Q: The target is a bacterial cytochrome c domain-containing protein: MATAWKVGSDIDAWCTRCKMSLGHTILAMVGGRPVRVRCNTCHGEHNYRGPAGADPRKGSWEPREVRERREAKPSVTSWEALLAGKDLSRARKYSAKETYAAEEVIQHPSFGIGLVQEVRGDKIQVAFKADVKTLVHGK

The starting nanobody, numbered sequentially like the target, is: EVQLVESGGGLVQTGDSLRLSCAASGSIFSRNTMAWFRQAPGKQRELVARVASTGVTGYADFAKVRFTISRDTAKQTVYLQMSSLRPEDTAVYYCAVIKGLRFYWGQGTQVTVSS

In silico complex, binder last:
């Protein structure tokens, strides 16, 4: 047992909101190291970053708070990933008279096994192996 | 225009807890399933958990007991609470939006669990 810090302790850190080194309160620890802090001046919560403009290499076991968002690229999906954890033997046969919920598996006579992804009123969006179909329900 | 920003990864010890966050922008969050996947070195990317826009959740078998996915609609943020972490949970964790048959991925956040 050798750590000087614990949750609730004060620590000098770089405040990303105030843009200067200030006193912070430790909110979370990982492996004896502070990871989340609250600035004692602006009360902002952010990842721990060392004082004086921070050496990211010294404190970079944790992901830094990202100030700029990156646009996620579209990717081709895997059918197996969409059905992960589903018991396909319990798929309900599709009928427009039945009511369905998101995450239910259905068996369509023409399109095969499908996963209900979205419910909007009397319509459902169902992902089938080949494409997504909009079907009626609860009629 | 999907923008996904993950945070909360890090180096932890066996038995620790860790909460991952993923902020999304635009209308995609409110209408689509959000998910967490992970990829360990030398393994295929695998589902950890997903949550539909309705709040209905789904989990991989390994995650059902120890991990909880949730969403905060006001903040357009999805969370993964991980507890009782084990070395085999070491992986890059990816936030994803699932729209139809397409997945939109974040950059990933590293979680390393030491023994």
């Amino acid at each position: 047992m050798a750590t000087a810090w614990k949750v609730g302790s004060d620590i000098d850190a770089w405040c990303t909101r105030c843009k200067m080194s200030l006193g912070h309160t430790i909110l979370a620890m990982v492996g004896g190291r502070p990871v989340r802090v609250r600035c004692n001046t602006c009360h902002g919560e952010h990842n721990y970053r060392g004082p004086a403009g921070a050496d990211p290499r010294k404190g970079s076991w944790e992901p830094r708070e990202v100030r700029e968002r990156r646009e996620a690229k579209p990717s081709v999906t895997s059918w197996e990933a969409l059905l992960a954890g589903k018991d396909l033997s319990r798929a309900r046969k599709y009928s427009a008279k039945e009511t369905y919920a998101a995450e239910e598996v259905i068996q369509h006579p023409s399109f095969g096994i499908g996963l209900v992804q979205e419910v909007r009123g009397d319509k459902i969006q169902v992902a089938f192996k080949a494409d997504v179909k909009t079907l009626v329900h609860g009629k | 225009e999907v923008q996904l920003v993950e945070s909360g990864g890090g180096l932890v010890q066996t038995g620790d807890s860790l909460r991952l966050s993923c902020a999304a922008s635009g209308s995609i969050f409110s209408r689509n399933t959000m998910a967490w996947f992970r990829q360990a070195p030398g393994k295929q990317r695998e589902l950890v958990a997903r949550v539909a826009s309705t709040g209905v959740t789904g989990y991989a078998d390994f995650a059902k007991v120890r991990f909880t996915i949730s969403r905060d609609t006001a903040k357009q943020t999805v969370y993964l609470q991980m507890s009782s972490l084990r070395p085999e949970d070491t992986a890059v964790y990816y936030c994803a939006v699932i729209k139809g048959l397409r997945f939109y991925w974040g950059q990933g956040t590293q979680v390393t669990v030491s023994s």

A: All structures and binding effects here are model predictions, so experiments might show something different.

Q: The first trial swaps binder R to N at position 50 and L to P at position 101. R50, in CDR2, salt-bridges target E103 and hydrogen-bonds to target L82's backbone. L101, in CDR3, hydrogen-bonds to target T77 and rests against it and D131. Would this be a step backward?

A: Yes, predicted binding worsens, and no reliable pose emerges. Asparagine cannot form the salt bridge and proline lacks a backbone NH, so either could be responsible.

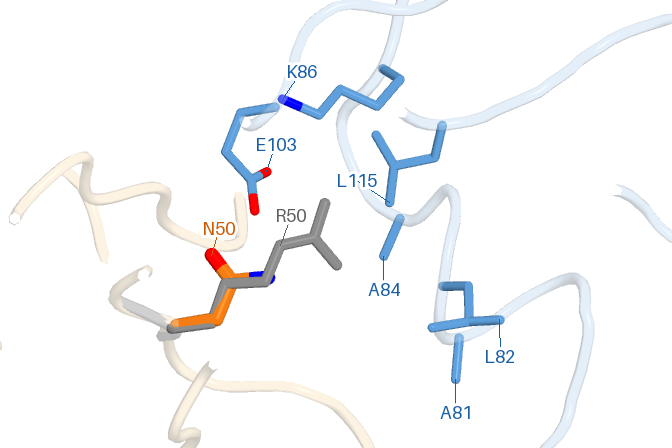
R to N at position 50 near target L82 and E103, with old side chains gray, new ones orange and target residues blue. The close-ups each come from a single predicted structure, whose polar contacts are dashed; the text goes by what most predictions agree on, which may be fewer bonds.

Q: Tell me what T to K at position 33 and F to T at position 103 do to affinity. T33, in CDR1, grazes target E103 and Q117. Binder F103 lies against target T77, A81 and L82 and hydrogen-bonds to S75.

A: They lower predicted affinity sharply, leaving the placement uncertain. Threonine probably cannot cover the ring's hydrophobic patch, though lysine may also hurt.

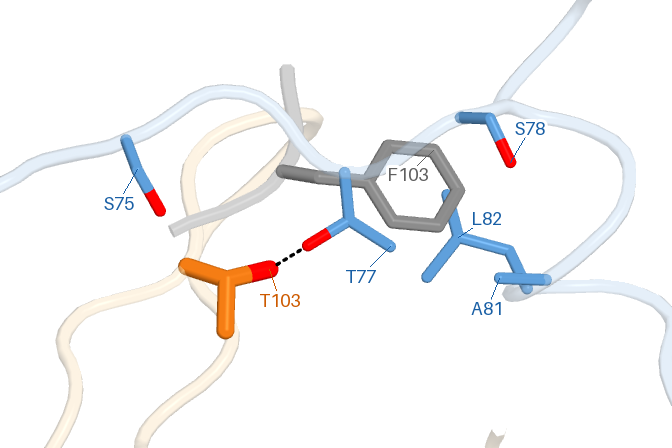
F to T at position 103, near target T77, A81 and L82.

Q: Do T to P at position 54, L to F at position 101 and R to S at position 102 improve binding? T54, in CDR2, brushes target A102, L101 rests on target T77 and D131, and R102 skims target P74, S75 and T77.

A: No, it is predicted to bind worse, without a dependable pose. Proline may distort CDR2, or phenylalanine may crowd leucine's site.

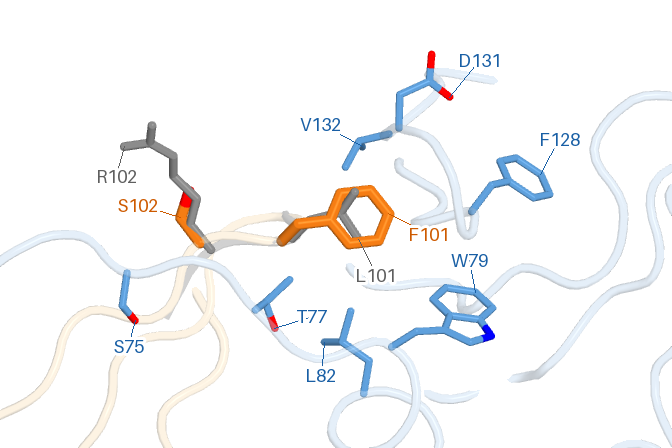
L to F at position 101 and R to S at position 102, near target T77 and D131.

Q: Would G to A at position 58 and Y to E at position 104 set the binder back? G58, in CDR2, has no lasting contact, while Y104, in CDR3, leans on target P74.

A: No, the prediction is a step forward, and this becomes the baseline. The binder adopts a different pose, with A58 against target E103 and E104 making no stable contact. The added methyl may help, but neither swap is isolated.

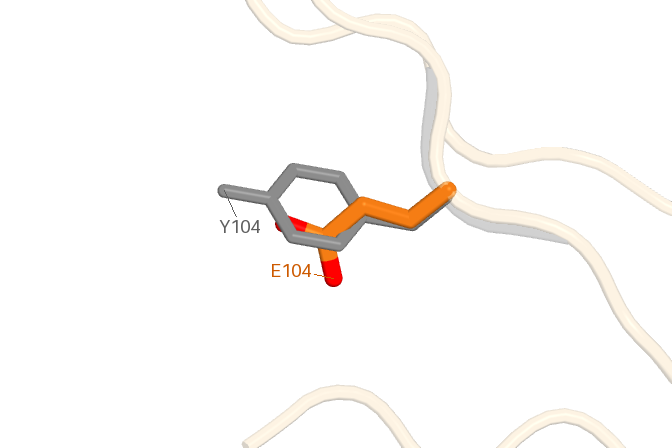
Y to E at position 104, with no target residue close enough to draw.

Q: What does T to S at position 54 do to affinity? T54 now lightly touches target A102 and E118.

A: It raises predicted affinity, so S54 joins the baseline. The pose shifts, but serine makes the same light contacts, leaving the gain unexplained.

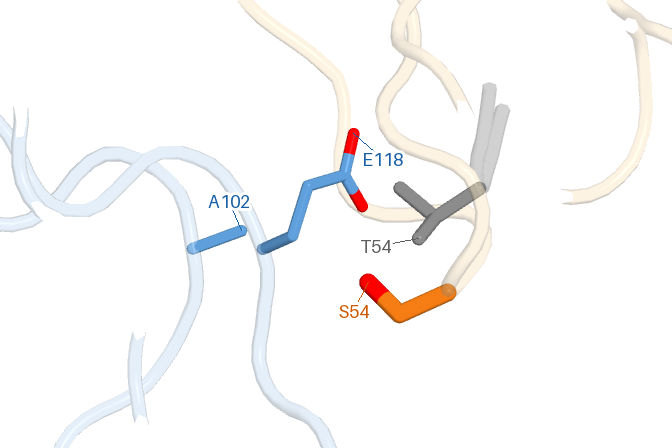
T to S at position 54, near target A102 and E118.

Q: Does binding improve with S to N at position 30, V to A at position 56 and A to V at position 58? S30 has no regular partner, V56 sits against target A102 and E103, and A58 against target E103.

A: No, computed binding falls. N30 finds no partner, A56 only grazes its neighbors, and V58 adds target G85. The shifted binder gains contacts with target A84 but loses hydrogen bonds from R31 to target R120 and T33 to target E118. Thinner packing at 56 may contribute.

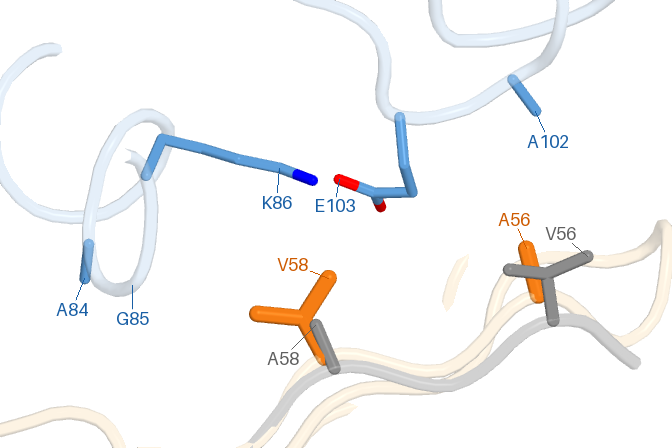
A to V at position 58 and V to A at position 56, near target G85, A102 and E103.

Q: Would T to E at position 33 and R to L at position 50 be a step backward? T33 hydrogen-bonds to target E118, and R50 holds target L82 and E103.

A: Yes, predicted binding worsens greatly, and the pose is unresolved. Leucine cannot form the salt bridge, and glutamate near target E118 probably adds repulsion.

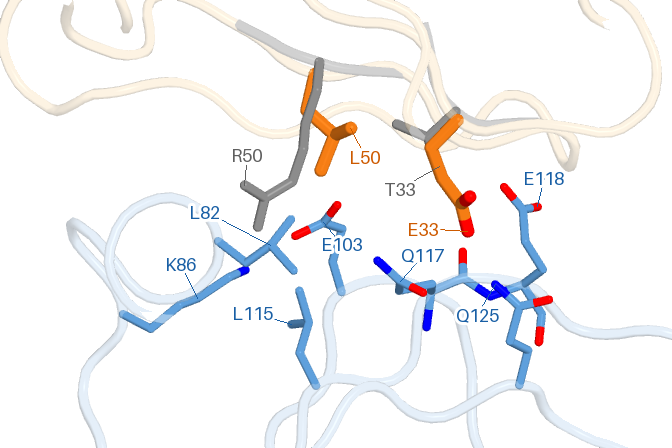
R to L at position 50 and T to E at position 33, near target E103 and E118.

Q: Tell me how N to D at position 32 and R to K at position 50 affect affinity. N32 just reaches target E118, while R50 bridges to target E103 and both hydrogen-bonds to and presses on L82.

A: They lower modelled affinity greatly. K50 keeps the salt bridge and hydrogen bond but loses the L82 packing. D32 loses contact, and although L47 reaches target A84, the bonds from R31 and T33 disappear. Arginine's broad tip may matter, or target E118 may repel aspartate.

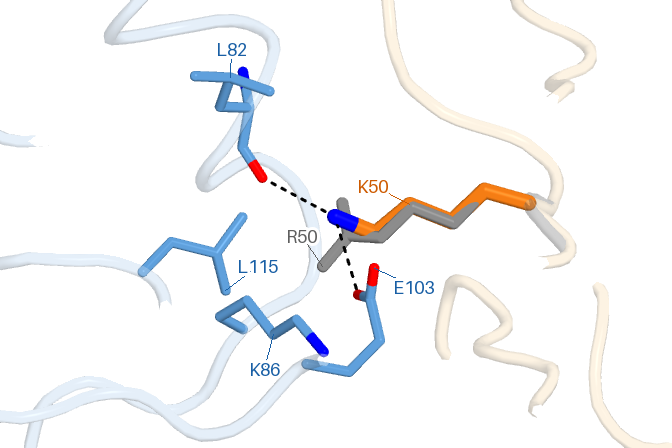
R to K at position 50, near target L82 and E103.

Q: Does V to I at position 56 help? V56 nestles against target A102 and E103.

A: No, it is expected to bind worse. Isoleucine touches the same residues in a shifted pose, so the contacts offer no clear reason.

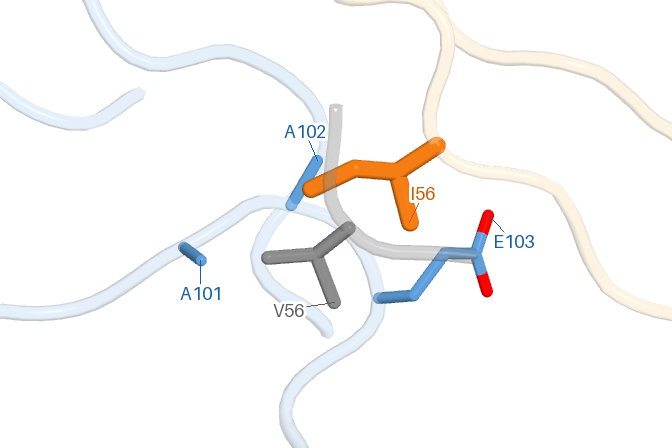
V to I at position 56, near target A102 and E103.

Q: Would T to N at position 57, G to S at position 100 and L to M at position 101 be a setback? T57 brushes target E103. The G100 and L101 backbones hydrogen-bond to target Q117 and S78 respectively, and L101 lies against target D131.

A: Yes, a large predicted one. Those contacts survive, while S100 adds target V132 and M101 adds target W79 and V132. The contacts don't explain the loss, though extra bulk might displace CDR3.

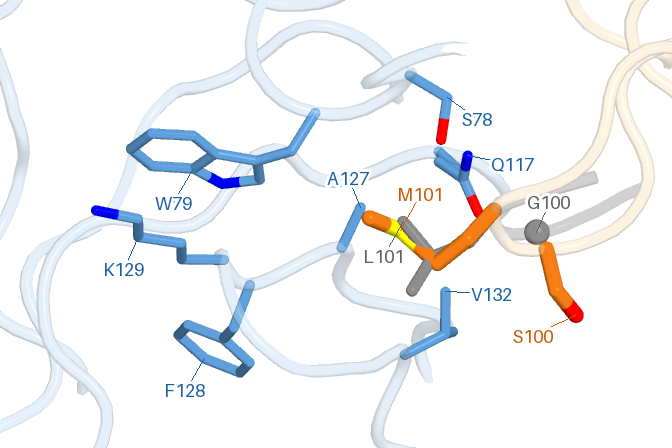
L to M at position 101 and G to S at position 100, near target W79, Q117 and V132.

Q: What happens to affinity with N to H at position 32, T to S at position 33 and S to T at position 54? N32 and S54 graze target E118, S54 also skims target A102, and T33 hydrogen-bonds to E118.

A: Predicted affinity drops steeply. H32 still grazes target E118, but S33 only brushes target E103 and Q117, and T54 only A102. L47 gains target A84, while R31, T33 and S53 lose their hydrogen bonds. Undoing the favorable serine at 54 plausibly contributes.

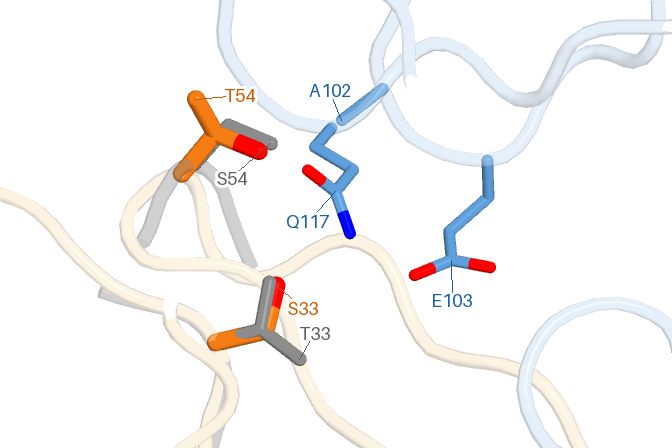
T to S at position 33 and S to T at position 54, near target A102, E103 and Q117.

Q: Does I to V at position 28 improve binding? I28, in CDR1, makes no consistent target contact.

A: No, predicted binding stays about the same, and the baseline stands. The pose shifts, but valine also lacks a partner, which probably explains the tolerance.

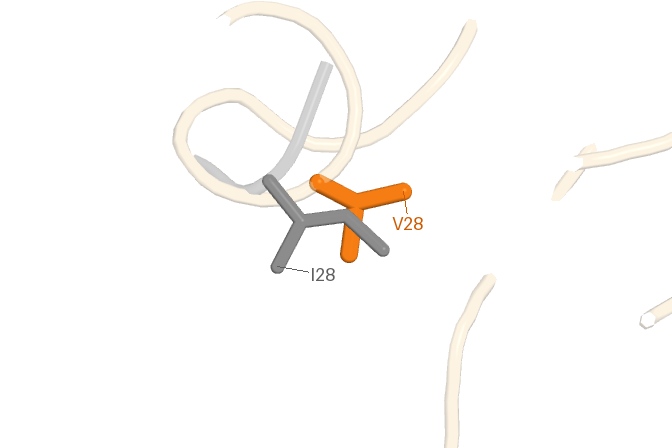
I to V at position 28, with no target residue near enough to show.

Q: Would L to G at position 101 and F to Y at position 103 be a step backward? L101 contacts target S78 and D131, and F103 covers target S78, A81 and L82.

A: Yes, computed binding worsens markedly, with no trustworthy pose. Glycine removes packing and may loosen the loop, while tyrosine's hydroxyl may suit the largely nonpolar patch poorly.

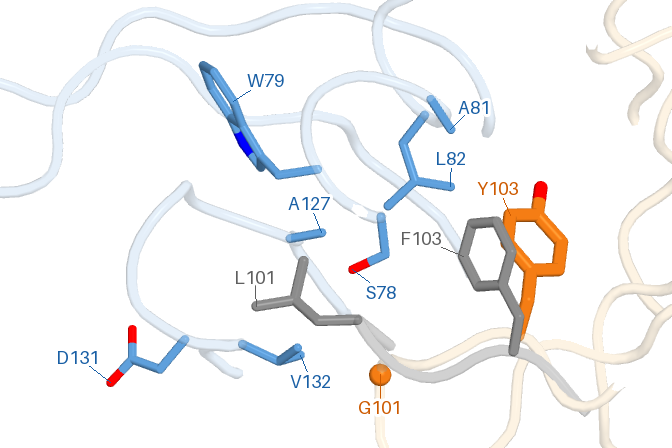
L to G at position 101 and F to Y at position 103, near target S78, L82 and D131.

Q: Tell me the effect of R to T at position 31, R to F at position 50 and F to L at position 103. R31's backbone bonds to target R120, R50 pairs with target E103, and both R50 and F103 press on target L82.

A: Predicted affinity falls a long way, and the placement is unclear. Losing the salt bridge and the F103 ring together probably weakens two anchors.

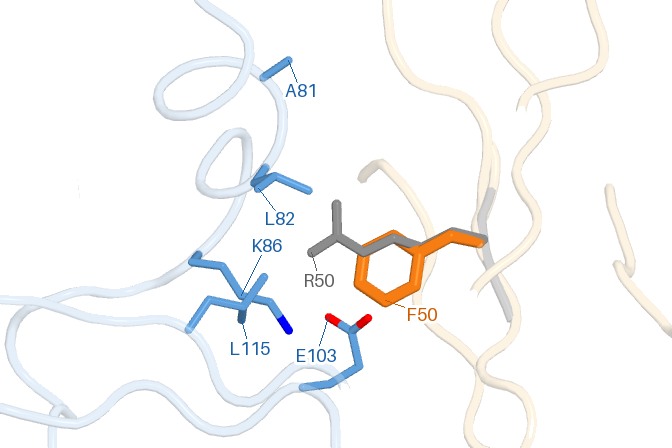
R to F at position 50, near target L82 and E103.

Q: Do A to L at position 52, S to T at position 53 and V to I at position 56 improve binding? In CDR2, A52 skims target A102, Q117 and E118, S53 hydrogen-bonds to target E118, and V56 rests on target A102 and E103.

A: Yes, predicted binding goes up, making this the baseline. L52 and I56 both lie against target E103, while T53 has no steady partner. The shifted binder loses its bonds to target E118 and R120, but L47 meets target A84 and K64 hydrogen-bonds to target G85's backbone. Since I56 alone scores worse, the gain presumably depends on L52, T53 or both.

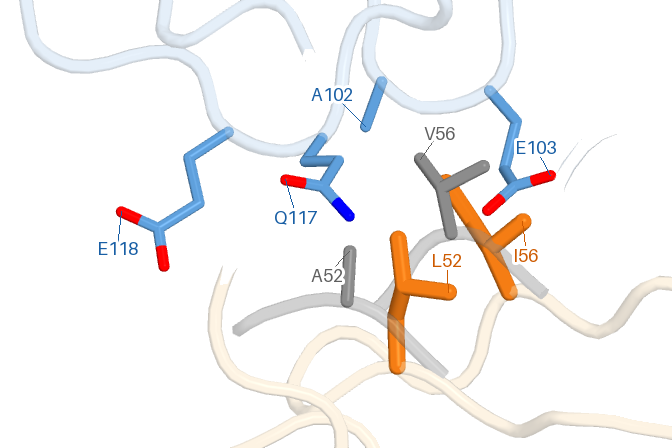
A to L at position 52 and V to I at position 56, near target A102 and E103.

Q: Which design comes out best?

A: That one, with a confidently modelled interface and far better predicted binding than the start. It carries L52, T53, S54, I56, A58 and E104: EVQLVESGGGLVQTGDSLRLSCAASGSIFSRNTMAWFRQAPGKQRELVARVLTSGITAYADFAKVRFTISRDTAKQTVYLQMSSLRPEDTAVYYCAVIKGLRFEWGQGTQVTVSS

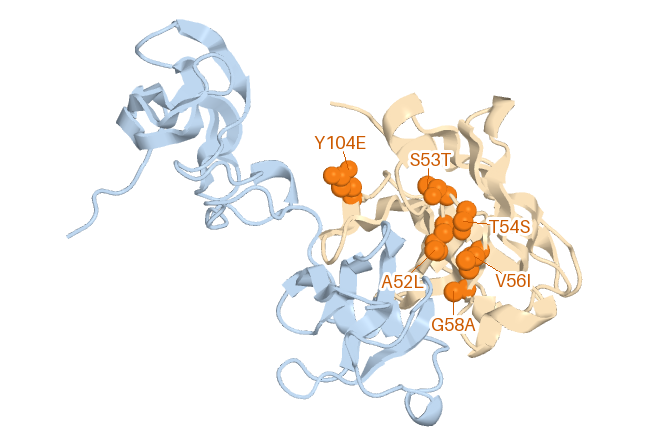
The final complex, with the target pale blue, the binder pale orange and changed side chains as orange spheres.

Q: What does this target want from a binder?

A: The predictions favor arginine at binder position 50, bridging to target E103 and holding L82, with aliphatic L52 and I56 together against E103. In CDR3, they favor glycine at 100 by target Q117, leucine at 101 against target W79, A127 and D131, and phenylalanine at 103 on target S78, A81 and L82. Binder F37, L47 and I98 add hydrophobic cover over that helix, while Q44 and K64 bond to the target's backbone. Serine is preferred to threonine at 54.

They disfavor replacing R50, L101 or F103, even conservatively, and probably acidic residues near target E118, although all those swaps come bundled with others. The hydrogen bonds to E118 appear dispensable, and extra contacts alone do not ensure better predicted binding.